Computed effects of edits to a nanobody directed at a LysR-type protein

The target was an HTH LysR-type domain-containing protein from an unclassified Paraburkholderia, possibly represented by a single domain.

Target sequence: MNFKHLYYFWMAARTGGMIHAGQRIHITPQTLSGQIKVLEARLGCQLFERAGRNVQLTEAGRLAAGYAEEIFLLGEELEGALKRYANASTDEGMRAR

Starting nanobody, numbered sequentially rather than by an antibody scheme: EVQLVESGGGLVQPGGSLRLSCAASGSISSINAMAWYRQAPGKGRELVAGIGRLGTTKYADSVKGRFTISRDNAKNTLYLQMNSLRPEDTAVYYCAFSRGTILTGDSIDYWGQGTLVTVSS

The two are predicted to dock like this:
Amino acid sequence: MNFKHLYYFWMAARTGGMIHAGQRIHITPQTLSGQIKVLEARLGCQLFERAGRNVQLTEAGRLAAGYAEEIFLLGEELEGALKRYANASTDEGMRAR
Amino acid sequence: EVQLVESGGGLVQPGGSLRLSCAASGSISSINAMAWYRQAPGKGRELVAGIGRLGTTKYADSVKGRFTISRDNAKNTLYLQMNSLRPEDTAVYYCAFSRGTILTGDSIDYWGQGTLVTVSS
């Protein structure tokens, strides 16, 4: 599974659509939609479905969004934790914490 | 009909502790995320803490290190341990369950009625 595709899916799910997600990550809605379709093809199920002129999550999409949320929240936690090491002195025991 | 019921709120002095609980009054399947939101008078509802099915947590910056979220998946029960309470923590606290994510109010499938927490001398 491509985690870049999963990240694009998560951004679309979190922001409520391709336009808002594309604005946040600085890619076109068409490119974003194409990347999500690659993910869907690999997984063998649709994560979004049409709801009139808009899109909404399928049941599989809601499940995938929940897992993606936890994956990328852990990623954010890791980045935060590593910032302390990027600023560490040679005496790590003396760091404020 | 499924209802979420919060308990454990009340009046507490600054520096005190409270433990909130939230239980479902019916059978809920497929819950991925559980969260606590709060709303102070005249303000919007804000995320306090969330916890995913796999135990991943997220906290608002204002409560990190003071509040601990936990869940019991077997009982569909959500908890919030609130330590070192401050007057700015005064709010109505809402339990929220989602079959998806917890990052927006639009993704929440079930809301509780709210429980009032008042922190004052």

All structures and binding effects were computed, and none was tested experimentally.

The binder with L54F, an edit in CDR2, was predicted to roughly match the starting design, which served as the baseline. Leu54 had packed against the target's Tyr67 and Glu70 and formed a backbone hydrogen bond to Glu70. Phe54 preserved these interactions, suggesting that the site accepted another large hydrophobic side chain but gained little from the ring. Leucine was retained.

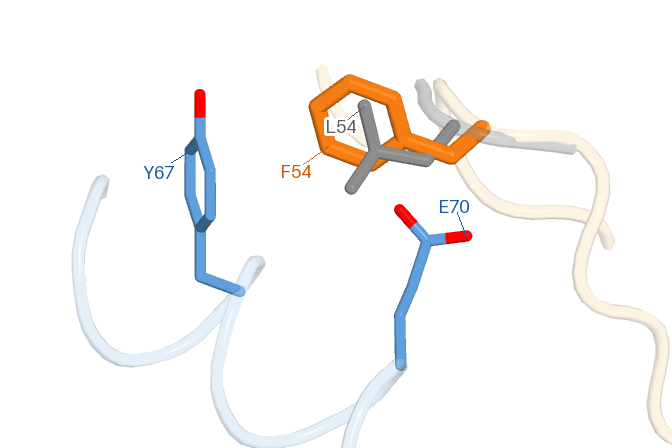
The L54F edit beside target Tyr67 and Glu70, with the old side chain gray, the new one orange and target residues blue. In every panel, a dashed line is a polar contact in that particular model; a bond that most other predictions lack is treated as absent in the text.

With G52A in CDR2 and R99K in CDR3 installed, the mutant was expected to be an inferior binder. Gly52 had only grazed the target's Glu70, while Arg99 lay near the similarly charged target Arg62. The mutant could not be placed reliably on the target, so its contacts offered no explanation and neither edit could be singled out. Both were discarded.

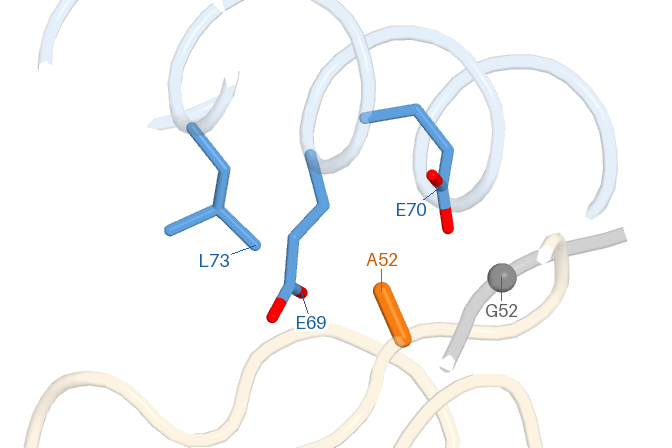
The G52A edit with target Glu69, Glu70 and Leu73.

Predicted binding after A33I in CDR1 and L103F in CDR3 was reduced. Ala33 had made marginal contact with the target's Glu69, and Leu103 had packed against the same residue. Added bulk at either position may have crowded this spot, but no dependable model of the complex was available to confirm it. The baseline was unchanged.

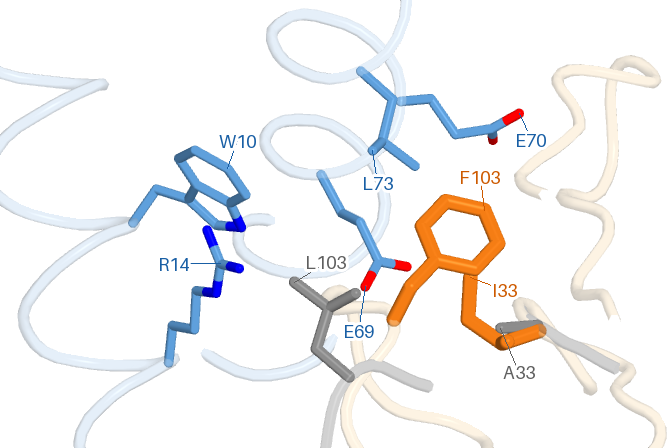
The L103F and A33I edits, overlaid on the earlier design's pose, with target Trp10, Arg14, Glu69, Glu70 and Leu73.

The binder with G55P was predicted to underperform the baseline. Gly55 had brushed the target's Glu70, and its CDR2 neighbors Arg53, Leu54 and Thr56 all formed backbone hydrogen bonds to that residue. The mutant's binding mode was unresolved. Proline restricts the backbone and lacks an amide hydrogen, so it may have disturbed the turn that held the glutamate. Glycine was kept.

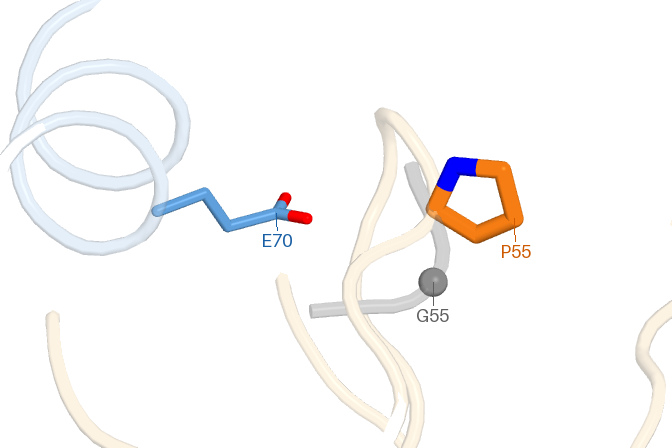
The G55P edit next to target Glu70.

With G52W in CDR2 and S107R in CDR3 installed, the mutant was expected to be a far superior binder. Where Gly52 had hardly reached the target, Trp52 packed against its Glu69, Glu70 and Leu73 and hydrogen-bonded to Glu69. An indole suits such a surface, since its broad face can cover leucine and the aliphatic stems of glutamates while its NH donates to a carboxylate. Ser107 had grazed the target's Arg62, whereas Arg107 lay lightly against target residues Ala13 to Gly16. The binder's Arg53 also began packing on target Tyr67 and lost its backbone hydrogen bond to Glu70. The contacts pointed toward the tryptophan, but this mutant did not separate the two contributions. Both edits entered the new baseline.

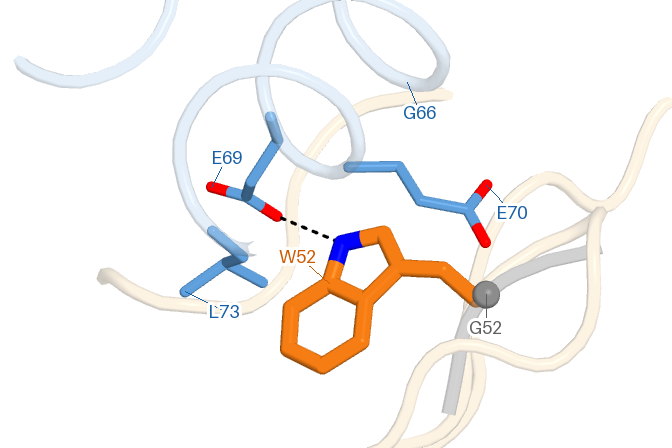
The G52W edit with target Gly66, Glu69, Glu70 and Leu73.

Modeled binding after L54N was sharply reduced. Leu54 still packed against the target's Tyr67 and Glu70 in the baseline, whereas the asparagine mutant had no well-defined position on the target. Asparagine is close to leucine in size but polar. Given the earlier tolerance of phenylalanine, the loss suggested that this patch needed a hydrophobic partner. The edit was dropped.

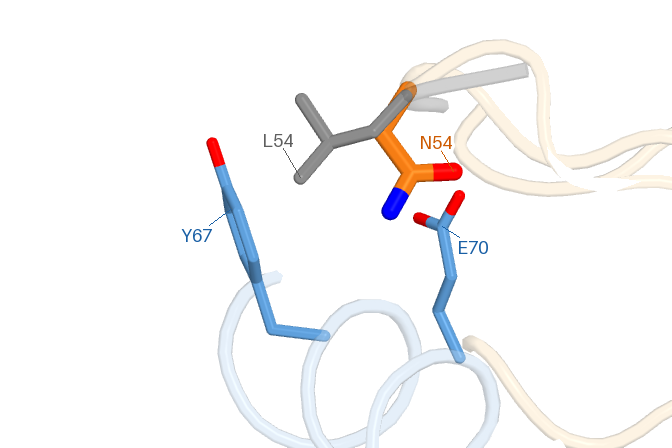
The L54N edit, overlaid on the earlier design's pose, with target Tyr67 and Glu70.

The binder with W52Y and R99K was predicted to fall far below the baseline. The edits replaced the indole lying across the target's Glu69, Glu70 and Leu73, along with an arginine that now formed a salt bridge to target Glu59 and packed against Arg62 despite their shared charge. No reliable complex was obtained. Tyrosine has a smaller ring and a differently placed donor, and lysine lacks the flat guanidinium that can stack against another arginine, so either edit could have been responsible. Neither was adopted.

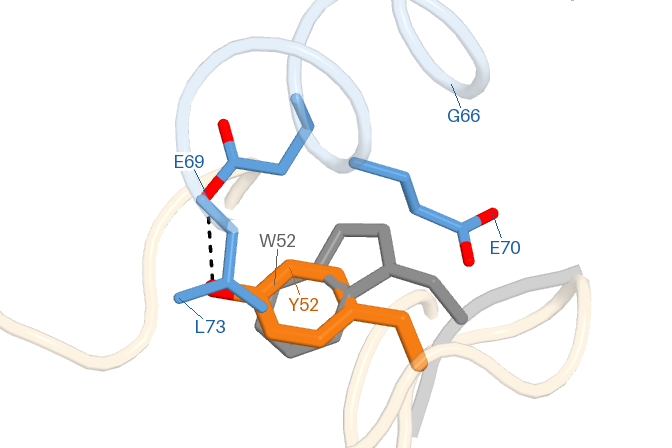
The W52Y edit with target Gly66, Glu69, Glu70 and Leu73.

With L54A installed, the mutant was expected to be a much poorer binder, and the baseline stood. The model did not settle on a binding mode. Alanine could in principle have kept Leu54's backbone hydrogen bond to target Glu70, but its methyl group offered little surface to Tyr67. The position therefore appeared to require size as well as hydrophobicity.

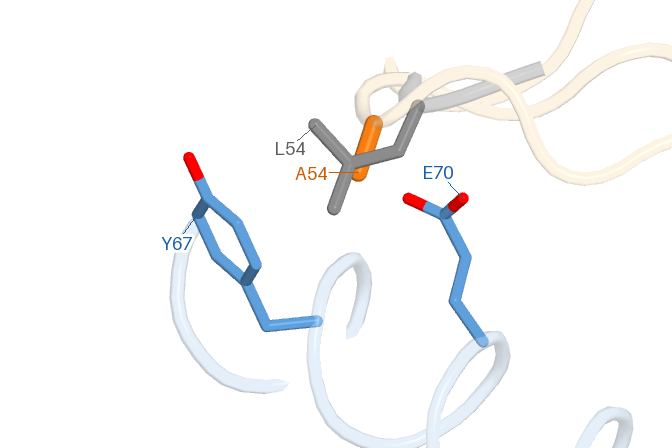
The L54A edit beside target Tyr67 and Glu70.

Computed binding after the CDR3 edits G100R and L103Q was reduced. Gly100 had only skirted the target's Arg62 and Gly66, whereas Arg100 packed against its Leu57 and Arg62 and hydrogen-bonded to the backbone of its Ala13. Gln103 kept the leucine's packing on target Arg14 and Glu69 and added a hydrogen bond to Glu69. These gains did not account for the outcome. Possible costs included another positive charge beside Arg62, the desolvation of polar groups, and a new approach of the binder's Asp106 to the like-charged target Glu69. The pair was not carried forward.

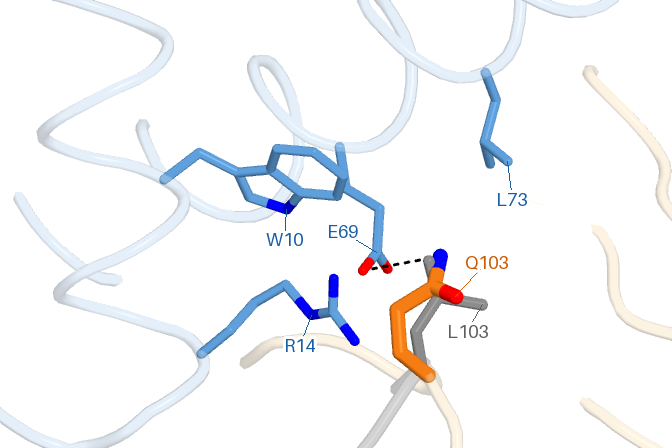
The L103Q edit with target Trp10, Arg14, Glu69 and Leu73.

The binder with T104D, also in CDR3, was predicted to outbind the baseline. Thr104 had made only slight contact with the target's Arg14. Asp104 packed against it and formed salt bridges to both Arg14 and Arg24, which apparently outweighed its proximity to the target's acidic Glu69. Elsewhere in the binder, Thr101 gained packing on target Arg14 and Arg53 recovered its backbone hydrogen bond to Glu70. As the sole edit, the aspartate could be credited with the gain, and this mutant became the baseline.

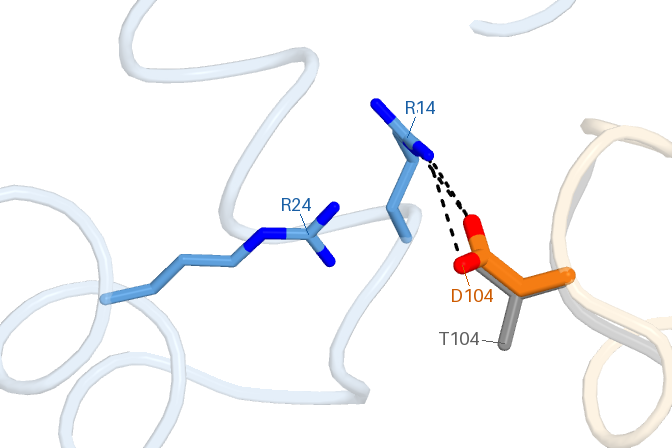
The T104D edit with target Arg14 and Arg24.

With W52K installed, the mutant was expected to be a markedly inferior binder. Lysine might have seemed a natural partner for the target's Glu69 and Glu70, but the mutant could not be positioned with confidence. A thin, flexible chain probably could not reproduce the indole's packing across those residues and Leu73. This single edit supported the importance of Trp52, which was retained.

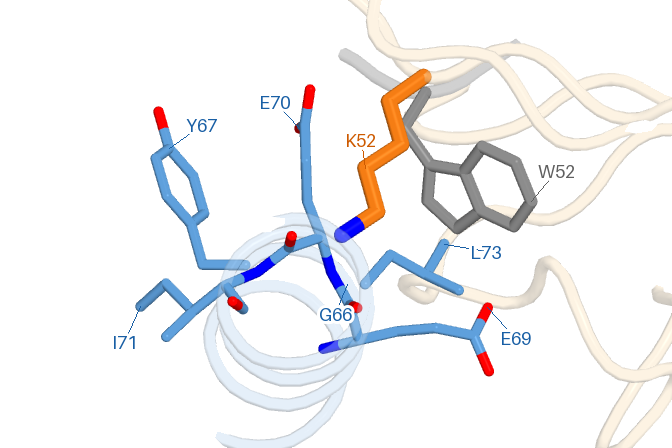
The W52K edit, overlaid on the earlier design's pose, with target Gly66, Tyr67, Glu69, Glu70, Ile71 and Leu73.

Predicted binding after R107W was greatly reduced. Arg107 had by then packed against the target's Arg14, whereas Trp107 lay against its Leu57. The binder's Thr101 gained a hydrogen bond to target Glu69 but lost its packing on Arg14 and Ala65, and Arg53 again lost its backbone hydrogen bond to Glu70. The rigid ring may thus have shifted CDR3 and, with it, the wider interface. Arg107 was kept and appeared to matter more than its modest contact implied.

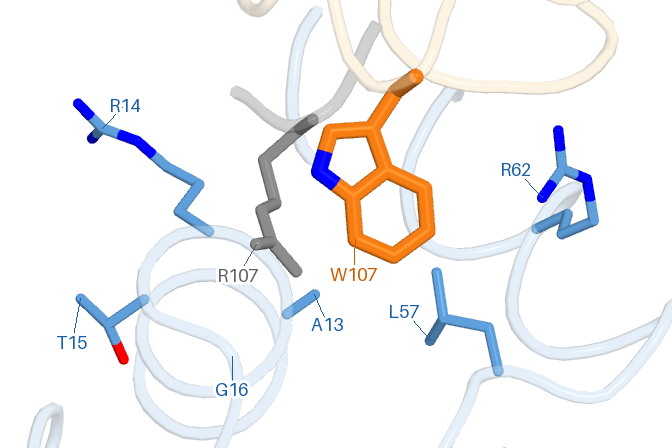
The R107W edit with target Ala13, Arg14, Thr15, Gly16, Leu57 and Arg62.

The binder with R53Y in CDR2 and G100P in CDR3 was predicted to bind far more weakly than the baseline. Arg53 had packed on the target's Tyr67 and bonded to Glu70 through its backbone, while Gly100 lay just within reach of target Arg62 and Gly66. The mutant yielded no trustworthy arrangement. Loss of a positive charge near an acidic surface and stiffening of CDR3 were both plausible causes, and both edits were set aside.

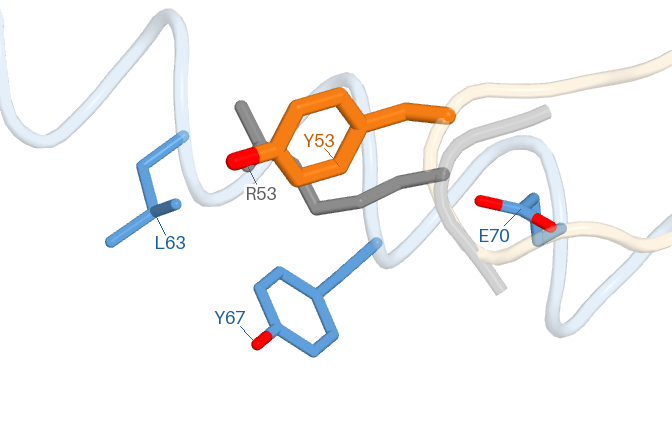
The R53Y edit with target Leu63, Tyr67 and Glu70.

With D106F installed in CDR3, the mutant was expected to be a roughly equivalent binder. Asp106 had made no consistent contact with the target. Phe106 packed against its Arg14 and Thr15, and the binder's Arg107 gained a hydrogen bond to the backbone of target Ala13. These additions at the edge of the interface brought no clear benefit, so the baseline was unchanged.

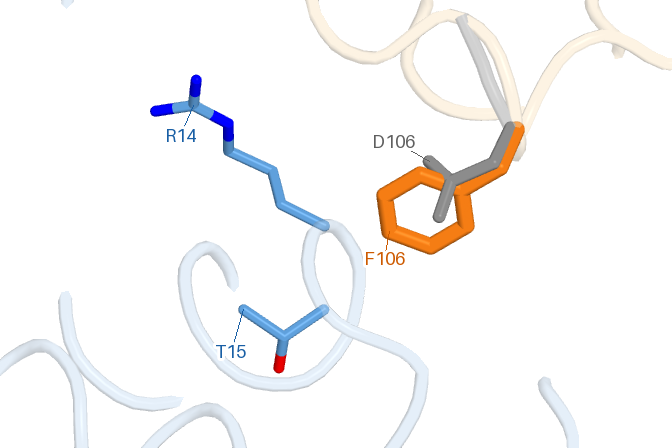
The D106F edit beside target Arg14 and Thr15.

Modeled binding after D104E and D106I was reduced. Glu104 preserved the aspartate's packing on target Arg14 and its salt bridges to Arg14 and Arg24, and it avoided the close approach to Glu69. Ile106, like Asp106, had no stable contact with the target. The contacts thus left the loss unexplained, although a more flexible glutamate or a branched residue in the loop could have carried a conformational cost. Both aspartates were retained.

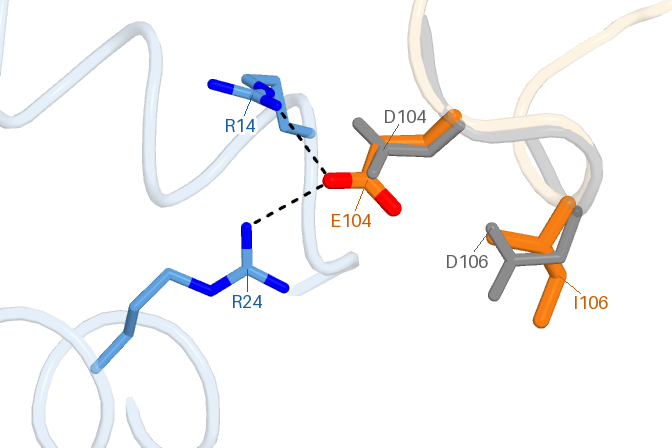
The D104E and D106I edits with target Arg14 and Arg24.

The binder with L54V and R107Y was predicted to underperform the baseline by a wide margin. Leu54 had covered the target's Tyr67 and Glu70, and Arg107 had rested on its Arg14, but the mutant's placement was too uncertain to assign new contacts. The loss was consistent with the earlier effects of a shorter side chain at position 54 and an aromatic one at position 107, without isolating either. Neither edit was kept.

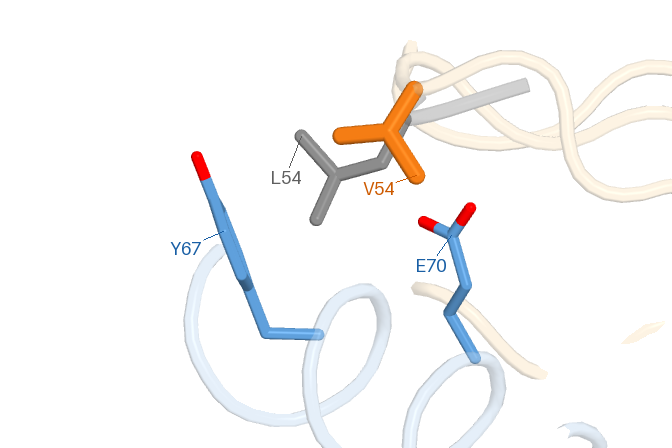
The L54V edit, overlaid on the earlier design's pose, with target Tyr67 and Glu70.

The best design overall carried G52W, T104D and S107R. It was predicted to bind far better than the starting nanobody, with moderate confidence in the modeled interface.

Final sequence: EVQLVESGGGLVQPGGSLRLSCAASGSISSINAMAWYRQAPGKGRELVAGIWRLGTTKYADSVKGRFTISRDNAKNTLYLQMNSLRPEDTAVYYCAFSRGTILDGDRIDYWGQGTLVTVSS

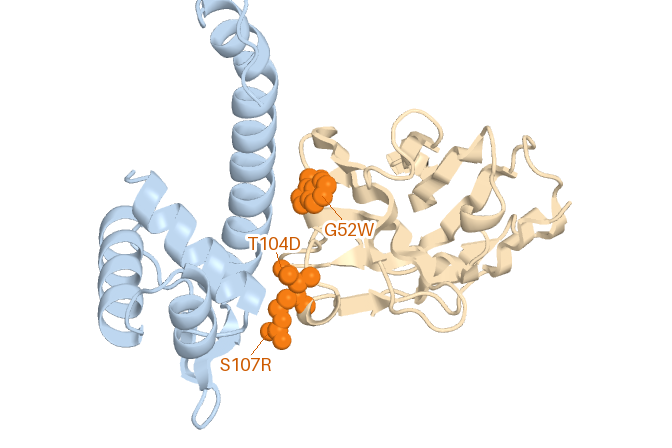
The whole final complex, with the target pale blue, the binder pale orange and side chains that differ from the start as orange spheres.

Overall, the predictions favored a binder that covered the target's helical surface from Arg62 to Leu74 and reached its basic patch at Arg14 and Arg24. In CDR2, they favored tryptophan at position 52 across target Glu69, Glu70 and Leu73, a large hydrophobic side chain at position 54 against Tyr67, and glycine at position 55 in the turn whose backbone bonded to Glu70. In CDR3, they favored aspartate at position 104 between the two target arginines and arginine at position 107 against Arg14. The binder's Arg99 and Asp109 supplied salt bridges to target Glu59 and Arg62, respectively, and Thr101 to Leu103 lay along Glu69, although none of these was edited alone. The predictions disfavored lysine at position 52, small or polar residues at 54, proline at 55 and tryptophan at 107, and additional contacts at the periphery did not by themselves improve expected binding.